The starting design was a nanobody modelled against a GAF domain-containing protein from Agromyces. Every verdict on binding here, like every structure, came from computation rather than experiment.

Target sequence: MTLPAGVAEAVERHPELPPFRLLLPAGWTRHLPTDDEERELLARMRERIRPLGRPDLEFQLTAGTKAAFRELRAKDGIAMYLPTEVGESTAVPMSMSACRITGPDGRPLDGQVAELFRRHGAEFLGDDRTIVRWRRTFATLPGLERVGTEQVNHLVPVPGTGRRVGVLLSTAILRDPGDPVEGIDLDALVAFADAIASTFAWAPSRGAAGD

Starting nanobody: DVQLVESGGGLVQAGGSLRLSCAASGFTFSSYIMYWGRQAPGKGREWVSGISQEGDETAYASSVKGRFTISRDNAKNTLYLQMNNLKPEDTALYYCVKQAPPIPGYIEDPVEYGYWGQGTQVTVSS

Folding the sequences together gives this model.
């Protein structure tokens, strides 16, 4: 299969999962939850920020990125996907991560999914009923009612586990930033997250004869 | 509800010291990057200093570096600013600021995207 120009395939391999892929938009980069990946990303981003002479921005970058990698490692994270190279003038205020999740005490995720449909507005992404999608809005603080975070989640069950194991794609989006990037509103960014998640596919394992 | 209550401000002579405190409630304090900001009379809001969730990363505006020290006590939900060798140009209303949840790799103006407390007045006489 030949990918369109500017689209990159990210193939993920985790010892406890079948391999899977996502198609990343142009300018999105893939980062594993390792210290080397964190250090390399920070170095690259600091070089872009340092000429601005803004210690506040450099601090925000450092502290925020280190926290994101710490959280990814703590959640059995597989990878993080960031729009680090989209357009020279703007950055999209969003990030996506992939984590392995399991049902409580080895039970199927069915109970948690039922609760998501009942109480959190979960729905299937598209008509094939394979990806469960829900959103969470973190409360807007008093006096900053346009600032907050929208989280868009996509859960894909791992085949052959009786829905006991899943891949969770979590996308964080800054709600109503004070200066929205290029006029892009929140609903457009949520749709963009859905579009990325819809490219999820299980990749063939090495040695296709392995039953 | 989120509350940020600053204290420790006052009138001090140039060369003196003050220690500001900020009592935080209504959110999981240890999960957030915290800042000190200030606003001098007739001027815009200015970022002064920031500290990471665990306190292992700190940074300072060039105008205060070497004189001010930010710290936090996550067990007490309290943010601190030790201000030494104060100058008249440090006169301002000082604010404790909670950053919005971080977006990895995204740079946002901390003055525009933070939750600012009530403020405590610092006045430095010459």
């Amino acid at each position: 299969m030949t990918l369109p120009a500017g689209v990159a395939e990210a193939v993920e391999r985790h010892p406890e999962l079948p391999p899977f892929r996502l198609l990343l938009p142009a300018g999105w980069t893939r980062h594993l939850p390792t210290d080397d990946e964190e250090r390399e990303l920070l170095a690259r981003m600091r070089e872009r920020i340092r000429p601005l002479g803004r210690p506040d921005l450099e601090f925000q970058l450092t502290a925020g990125t280190k926290a994101a990698f710490r959280e990814l490692r703590a959640k059995d994270g597989i990878a993080m996907y960031l729009p680090t190279e989209v357009g020279e003038s703007t950055a999209v205020p969003m990030s996506m991560s992939a984590c392995r999740i399991t049902g409580p005490d080895g039970r199927p995720l069915d109970g948690q999914v039922a609760e998501l449909f009942r109480r959190h507005g979960a729905e299937f992404l598209g008509d094939d009923r394979t990806i469960v999608r829900w959103r969470r809005t973190f409360a807007t603080l008093p006096g900053l009612e346009r600032v907050g975070t929208e989280q868009v989640n996509h859960l894909v069950p791992v085949p052959g586990t009786g829905r006991r194991v899943g891949v969770l794609l979590s996308t964080a989006i800054l709600r109503d930033p004070g200066d929205p990037v290029e006029g892009i509103d929140l609903d457009a960014l949520v749709a963009f997250a859905d579009a990325i998640a819809s490219t999820f596919a299980w990749a063939p394992s090495r040695g296709a004869a392995g039953d | 509800d989120v509350q940020l209550v600053e204290s420790g401000g006052g009138l001090v002579q140039a060369g003196g010291s003050l220690r500001l405190s900020c009592a935080a409630s209504g959110f999981t304090f240890s999960s957030y990057i915290m800042y000190w900001g200030r606003q001098a009379p007739g001027k815009g809001r200015e970022w002064v200093s920031g500290i990471s969730q665990e306190g292992d990363e700190t940074a300072y505006a060039s105008s205060v570096k070497g004189r001010f020290t930010i710290s936090r006590d996550n067990a007490k939900n309290t943010l601190y600013l030790q201000m030494n060798n104060l100058k008249p140009e440090d006169t301002a209303l000082y604010y404790c600021v909670k950053q919005a949840p971080p977006i990895p790799g995204y740079i946002e103006d901390p003055v525009e995207y933070g939750y600012w407390g009530q403020g405590t007045q610092v006045t430095v006489s010459s």

Numbering runs sequentially along each chain, not by an antibody scheme, and all substitutions were in the binder. Its CDR3 loop lay between the target's helices and strands, with I103 against target P93, M94 and L174, and I107 against target I49, L57 and L61. Binder I33, Y35 and A59 gathered around target F59, while E57 in CDR2 formed a salt bridge with target K66. This design was the first reference, the running best from which each variant was made and against which it was judged.

Round 1 tried Y106S+Y113T. Y106 had rested on target V92 and P93, and Y113 on target V147, L174 and P177. The variant ranked about level, so the reference stayed. Serine still reached target P93 and threonine only grazed target V147, suggesting that neither ring was essential in this design.

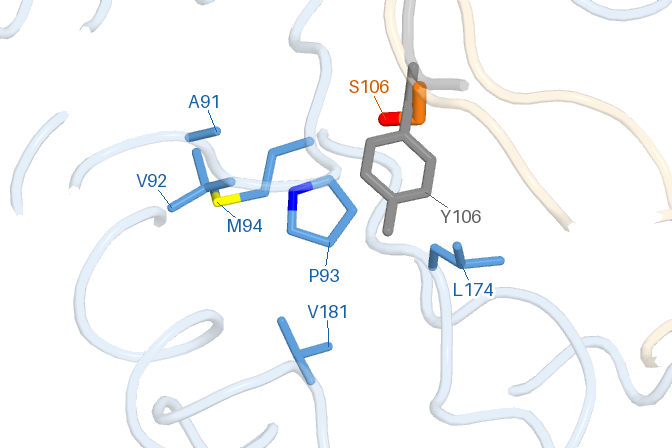
Y106S near target V92, P93 and M94, with the old side chain gray, the new one orange and target residues blue. Here and below, any dashes link polar atoms that lie close in one sampled model; only those that persist from model to model count as bonds in the text.

Round 2 combined I51F+E108G. I51 had only brushed target F59, whereas E108 hydrogen-bonded to target Q60. The calculation had no real preference, and neither substitution was kept. Phenylalanine remained marginal, and glycine gave up the bonds to target Q60 at little apparent cost.

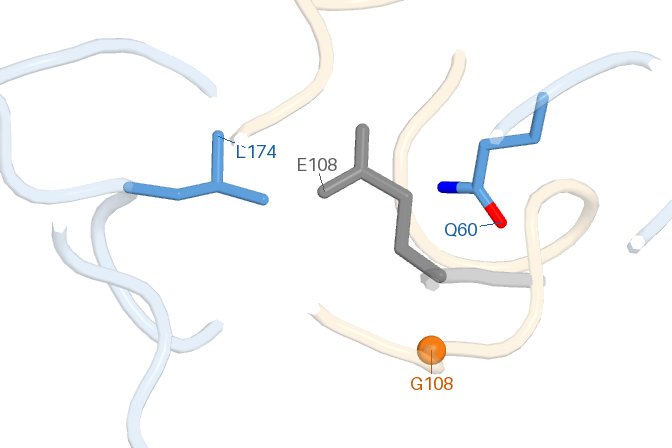
E108G beside target Q60 and L174.

Round 3 tested E57R, replacing the glutamate that lay against target T62 and paired with target K66. This was expected to hurt and was dropped. Arginine still touched both residues, but it lost the salt bridge and brought a positive charge near target R46. The charge reversal probably explained the loss.

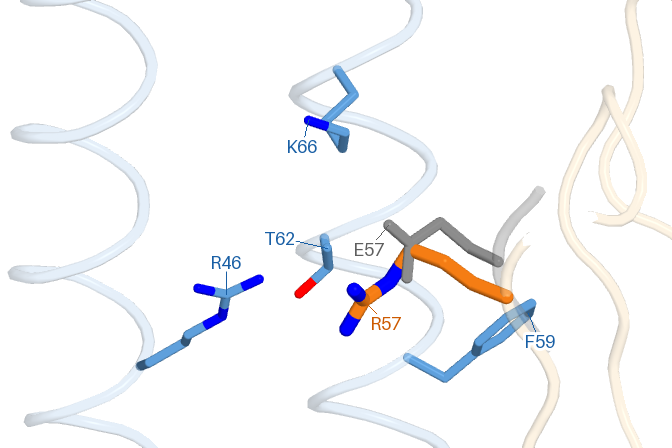
E57R among target R46, T62 and K66.

Round 4 replaced the same glutamate, partner of target K66, with aspartate: E57D. The ranking hardly moved, and glutamate stayed. The shorter acid lost contact with target T62 but preserved the salt bridge, so charge seemed to matter more here than length.

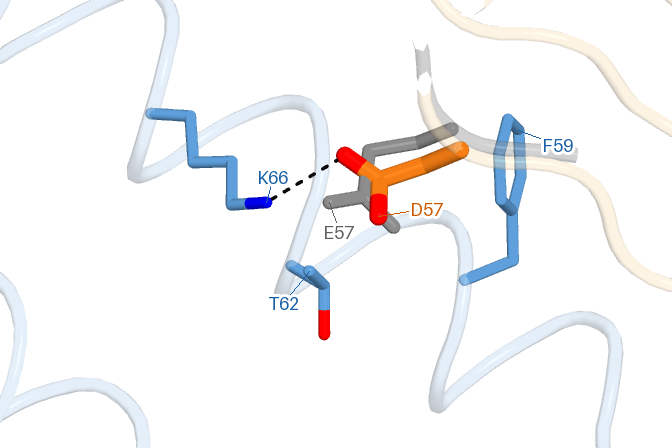
E57D near target F59, T62 and K66.

Round 5 made E108G alone, removing the side chain that bonded to target Q60. It brought neither a predicted gain nor a loss and was set aside. Glycine merely skimmed target L57. An exposed hydrogen bond competes with water, which may be why the glutamate was dispensable.

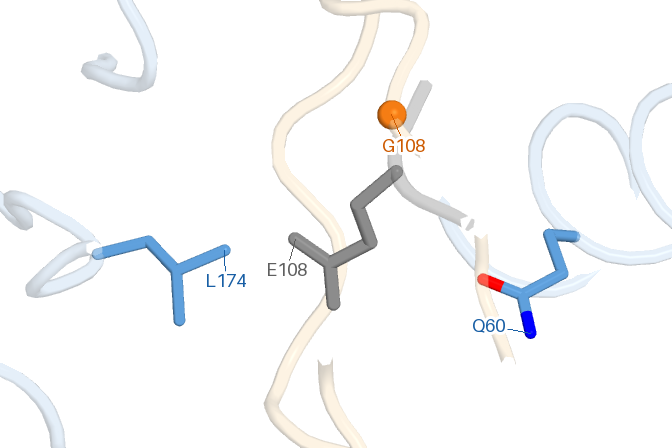
E108G with target Q60 and L174.

Round 6 introduced P101V at a CDR3 position with no steady target contact. It ranked higher and became the reference. Valine settled against target G148 and L174, while binder Y35 gained a hydrogen bond to target Q60, and binder I33 and I107 also met that glutamine. Added nonpolar contact likely helped, though releasing proline's backbone constraint may also have let the loop sit better.

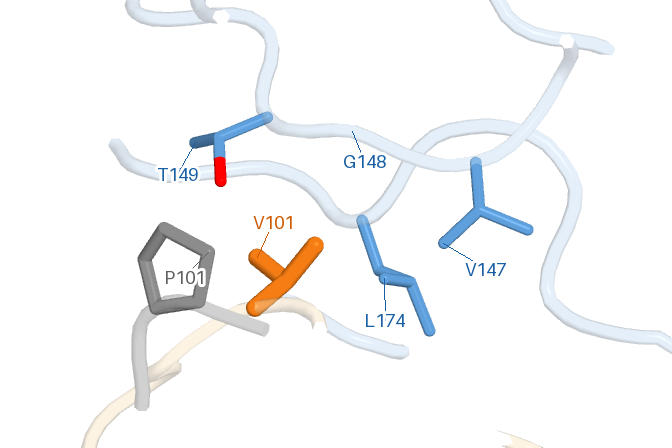
P101V beside target V147, G148 and L174.

Round 7 paired G50A+Y113F. G50 had been at the edge of target F59, and Y113 was by then only loosely near target L144 and P177. The pair was strongly disfavored by the calculation and discarded. Alanine pressed on target F59 and phenylalanine grazed target V147, but the binder shifted and Y35 lost its hold on target F59 and Q60. Crowding at position 50 was a plausible cause, though not an isolated one.

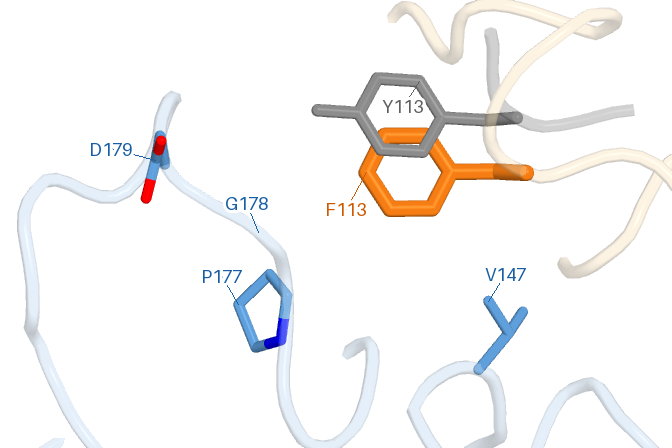
Y113F near target V147 and P177.

Round 8 applied G50S+D56W+Y115T. G50 had skirted target F59, binder D56 had been close to target K66 and R70, and Y115 had leaned on target L141 and P142. A large predicted loss ruled the variant out. It could not be placed reliably on the target, so contacts offered no explanation. Filling position 50, removing an acid and shrinking an aromatic could each have contributed.

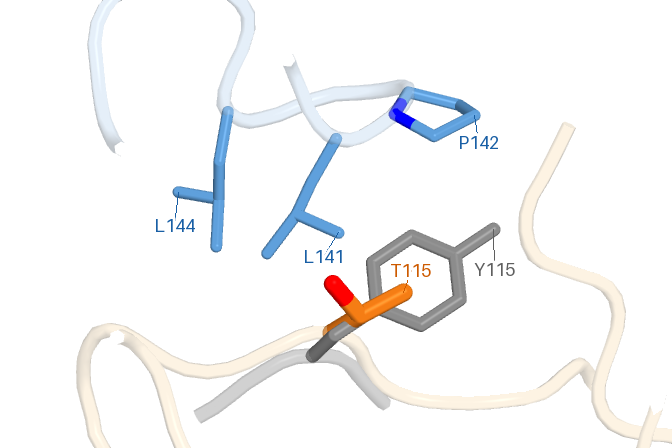
Y115T near target L141, P142 and L144, with the variant laid onto the earlier design's pose.

Round 9 examined Q53V+Y106G+P110R. Q53 had lightly touched target A63 and A67, Y106 had covered target P93 and L174, and P110 had sat against target D56. The variant ranked far lower and was abandoned. It bound in a different orientation in the model, with glycine and arginine both faintly touching target R136. Exchanging a ring for glycine and removing a proline may have loosened CDR3.

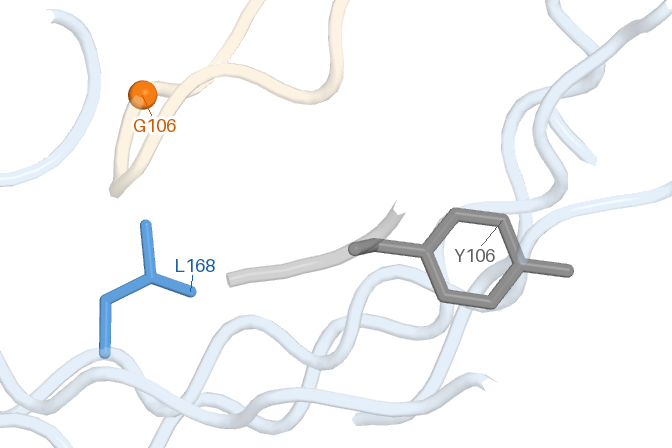
Y106G near target L168, with the old binder laid onto the new pose.

Round 10 brought I33Y+Y106F+Y115V. I33 had contacted target F59, Q60 and A63, Y106 target P93 and L174, and Y115 target L141 and P142. Together they were expected to hurt badly, and the reference stood. Phenylalanine kept its partners, but tyrosine lost target Q60 and valine lost target P142. The binder shifted, breaking the salt bridge between its D109 and target R54. Extra bulk at position 33 may have pushed it aside.

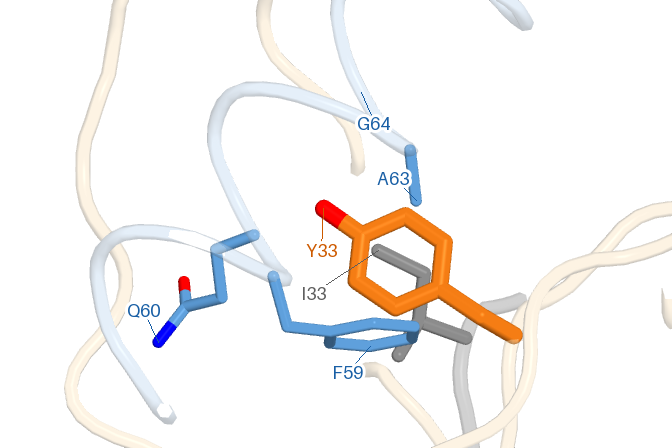
I33Y beside target F59, Q60 and A63.

Round 11 tried Y35N+E54D. Y35 had lain against target F59 and bonded to target Q60, while E54 rested on target R70. The calculation disfavored the pair, which was not retained. Aspartate formed a salt bridge with target R70, but asparagine scarcely reached target F59 and lost the hydrogen bond. Losing the tyrosine probably outweighed the new charge pair.

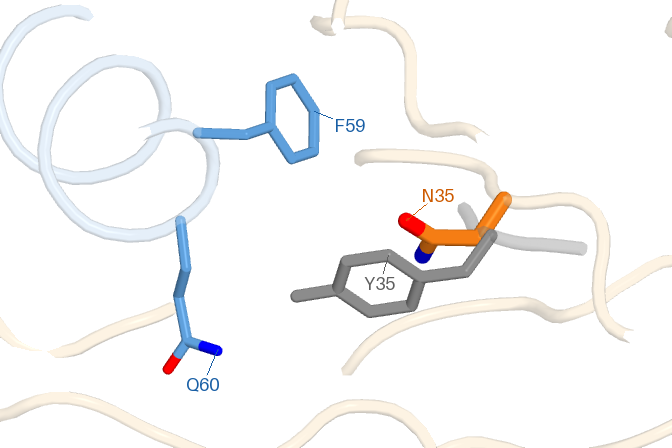
Y35N beside target F59 and Q60.

Round 12 made G105F+I107P+E108A. G105 had hovered near target M45 and L82, I107 had contacted target L57, Q60 and L61, and E108 had bonded through the backbone to target Q60. The result was a predicted gain, and all three entered the reference. Phenylalanine filled a largely nonpolar pocket lined by target L41, M45, T65, A68, M80, L82 and S95. Proline kept isoleucine's partners and added target I49, while alanine preserved the backbone bond. Burying the ring was the most suggestive explanation, but no variant separated it from its companions.

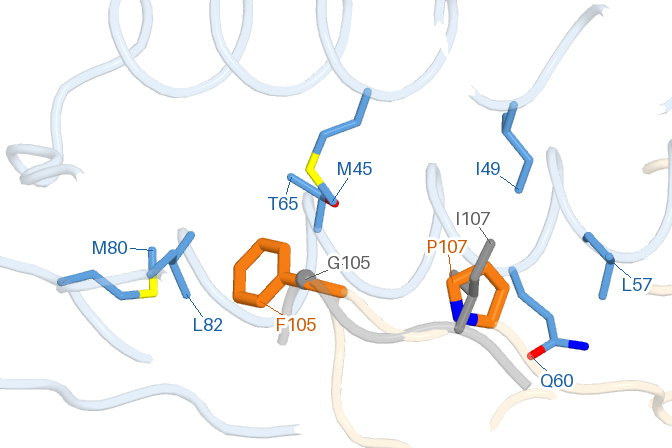
G105F and I107P among target M45, I49, L57, T65, M80 and L82.

Round 13 combined T58L+I103V. T58 had been peripheral to target F59, and I103 had contacted target I173 and L174. The variant ranked much the same and was passed over. Leucine stayed peripheral, and valine kept only target L174, implying that isoleucine's extra reach added little.

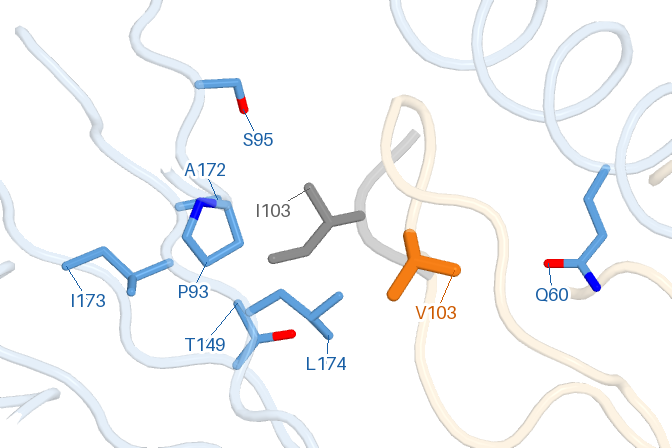
I103V near target A172, I173 and L174.

Round 14 tested I33E+I103T+A108G. I33 had rested on target F59 and A63, I103 on target I173 and L174, and A108 had held the backbone bond to target Q60. The set was expected neither to help nor to hurt, leaving the reference unchanged. Glutamate kept its neighbors and bonded to the backbone of target G64, threonine retained target L174, and glycine kept the backbone bond. Small gains and losses may have cancelled.

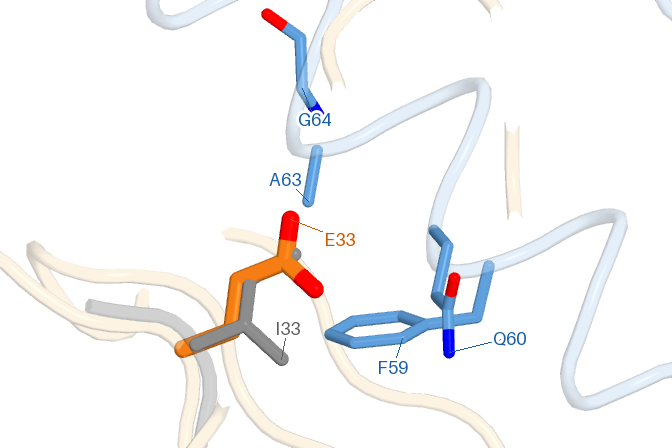
I33E beside target F59, A63 and G64.

Round 15 introduced I103E+Y113N. I103 had touched target I173 and L174, while Y113 had lain on target V147 and P177 and bonded to target D176. The calculation favored the pair, making it the new reference. Glutamate kept target L174, and asparagine only brushed target L144 and V147. Elsewhere, binder S52 met target A63 and binder Y106 regained target L174. The substituted residues lost contacts, so these did not readily explain the gain.

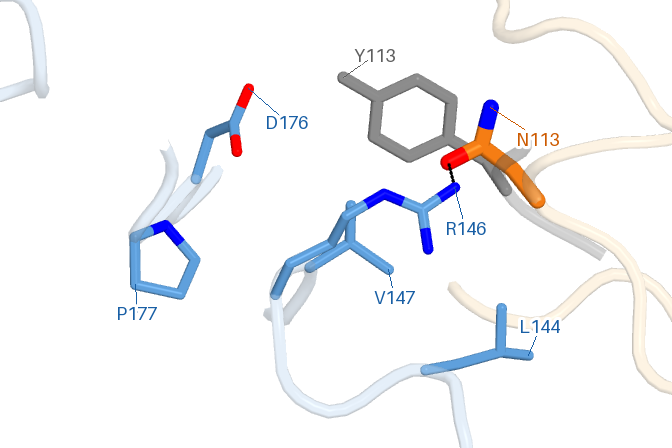
Y113N near target L144, V147, D176 and P177.

Round 16 applied P104L+Y106F+P107I. P104 had sat on target G64 and A68, Y106 had bonded to the backbone of target V92 and M94, and P107 had contacted target L57, Q60 and L61. This ranked lower and was rejected. Leucine added target T65 and L82, but binder F105 lost target T65, phenylalanine at 106 lacked the hydrogen bonds, and isoleucine lost target Q60. Removing the hydroxyl and both prolines may have unsettled the loop.

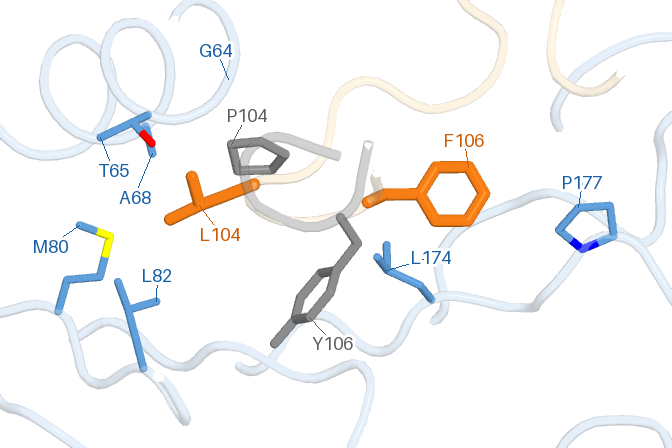
Y106F and P104L among target G64, T65, A68, L82 and L174.

Round 17 made A100T, where alanine had been at the fringe of target L141 and L144. It was a predicted loss and was not adopted. Threonine came loosely near target T140 and V147 as well, without firm contact. The contacts left the cause unclear, although a branched side chain might have strained the loop.

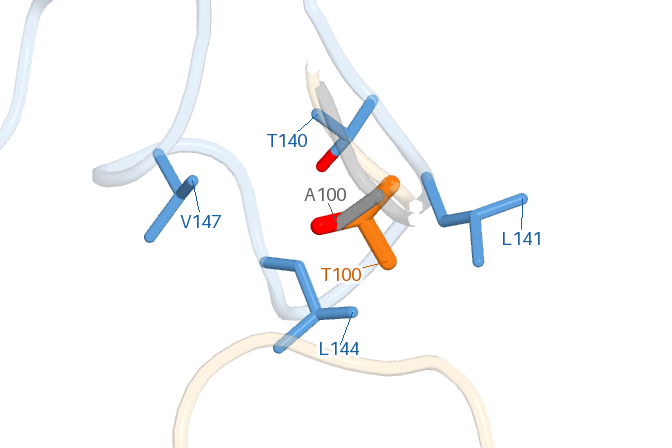
A100T near target T140, L141, L144 and V147.

The best design was the round 15 reference, carrying P101V+I103E+G105F+I107P+E108A+Y113N. It ranked far higher than the start, with a confidently predicted interface.

Its sequence: DVQLVESGGGLVQAGGSLRLSCAASGFTFSSYIMYWGRQAPGKGREWVSGISQEGDETAYASSVKGRFTISRDNAKNTLYLQMNNLKPEDTALYYCVKQAVPEPFYPADPVENGYWGQGTQVTVSS

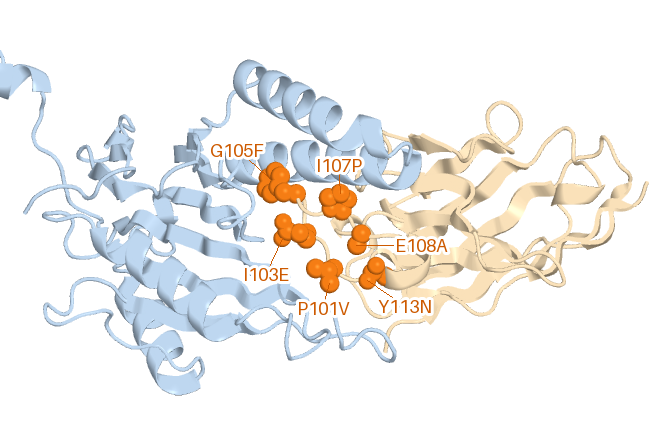
The whole final complex, with the target pale blue, the binder pale orange and side chains that differ from the start as orange spheres.

For this target, the predictions favored a CDR3 that filled nonpolar space: valine at 101 against target G148 and L174 and, as part of a combined change, phenylalanine at 105 in the pocket around target M45, M80 and L82, with proline at 107 against target L57 and L61. The preferred design also kept proline at 104, tyrosine at 106 bonding to the target backbone, tyrosine at 35 on target F59 and Q60, and tyrosine at 115 on target L141. An acid at 57 suited target K66, and binder E54 and D56 completed an acidic patch facing target K66 and R70. Positions 103, 108 and 113 tolerated varied side chains.

The predictions argued against arginine at 57 and threonine at 100. Less certainly, because these came only in combinations, they also argued against replacing glycine 50, placing a ring at 33, shrinking the tyrosines at 35 or 115, and removing the prolines at 104, 107 or 110.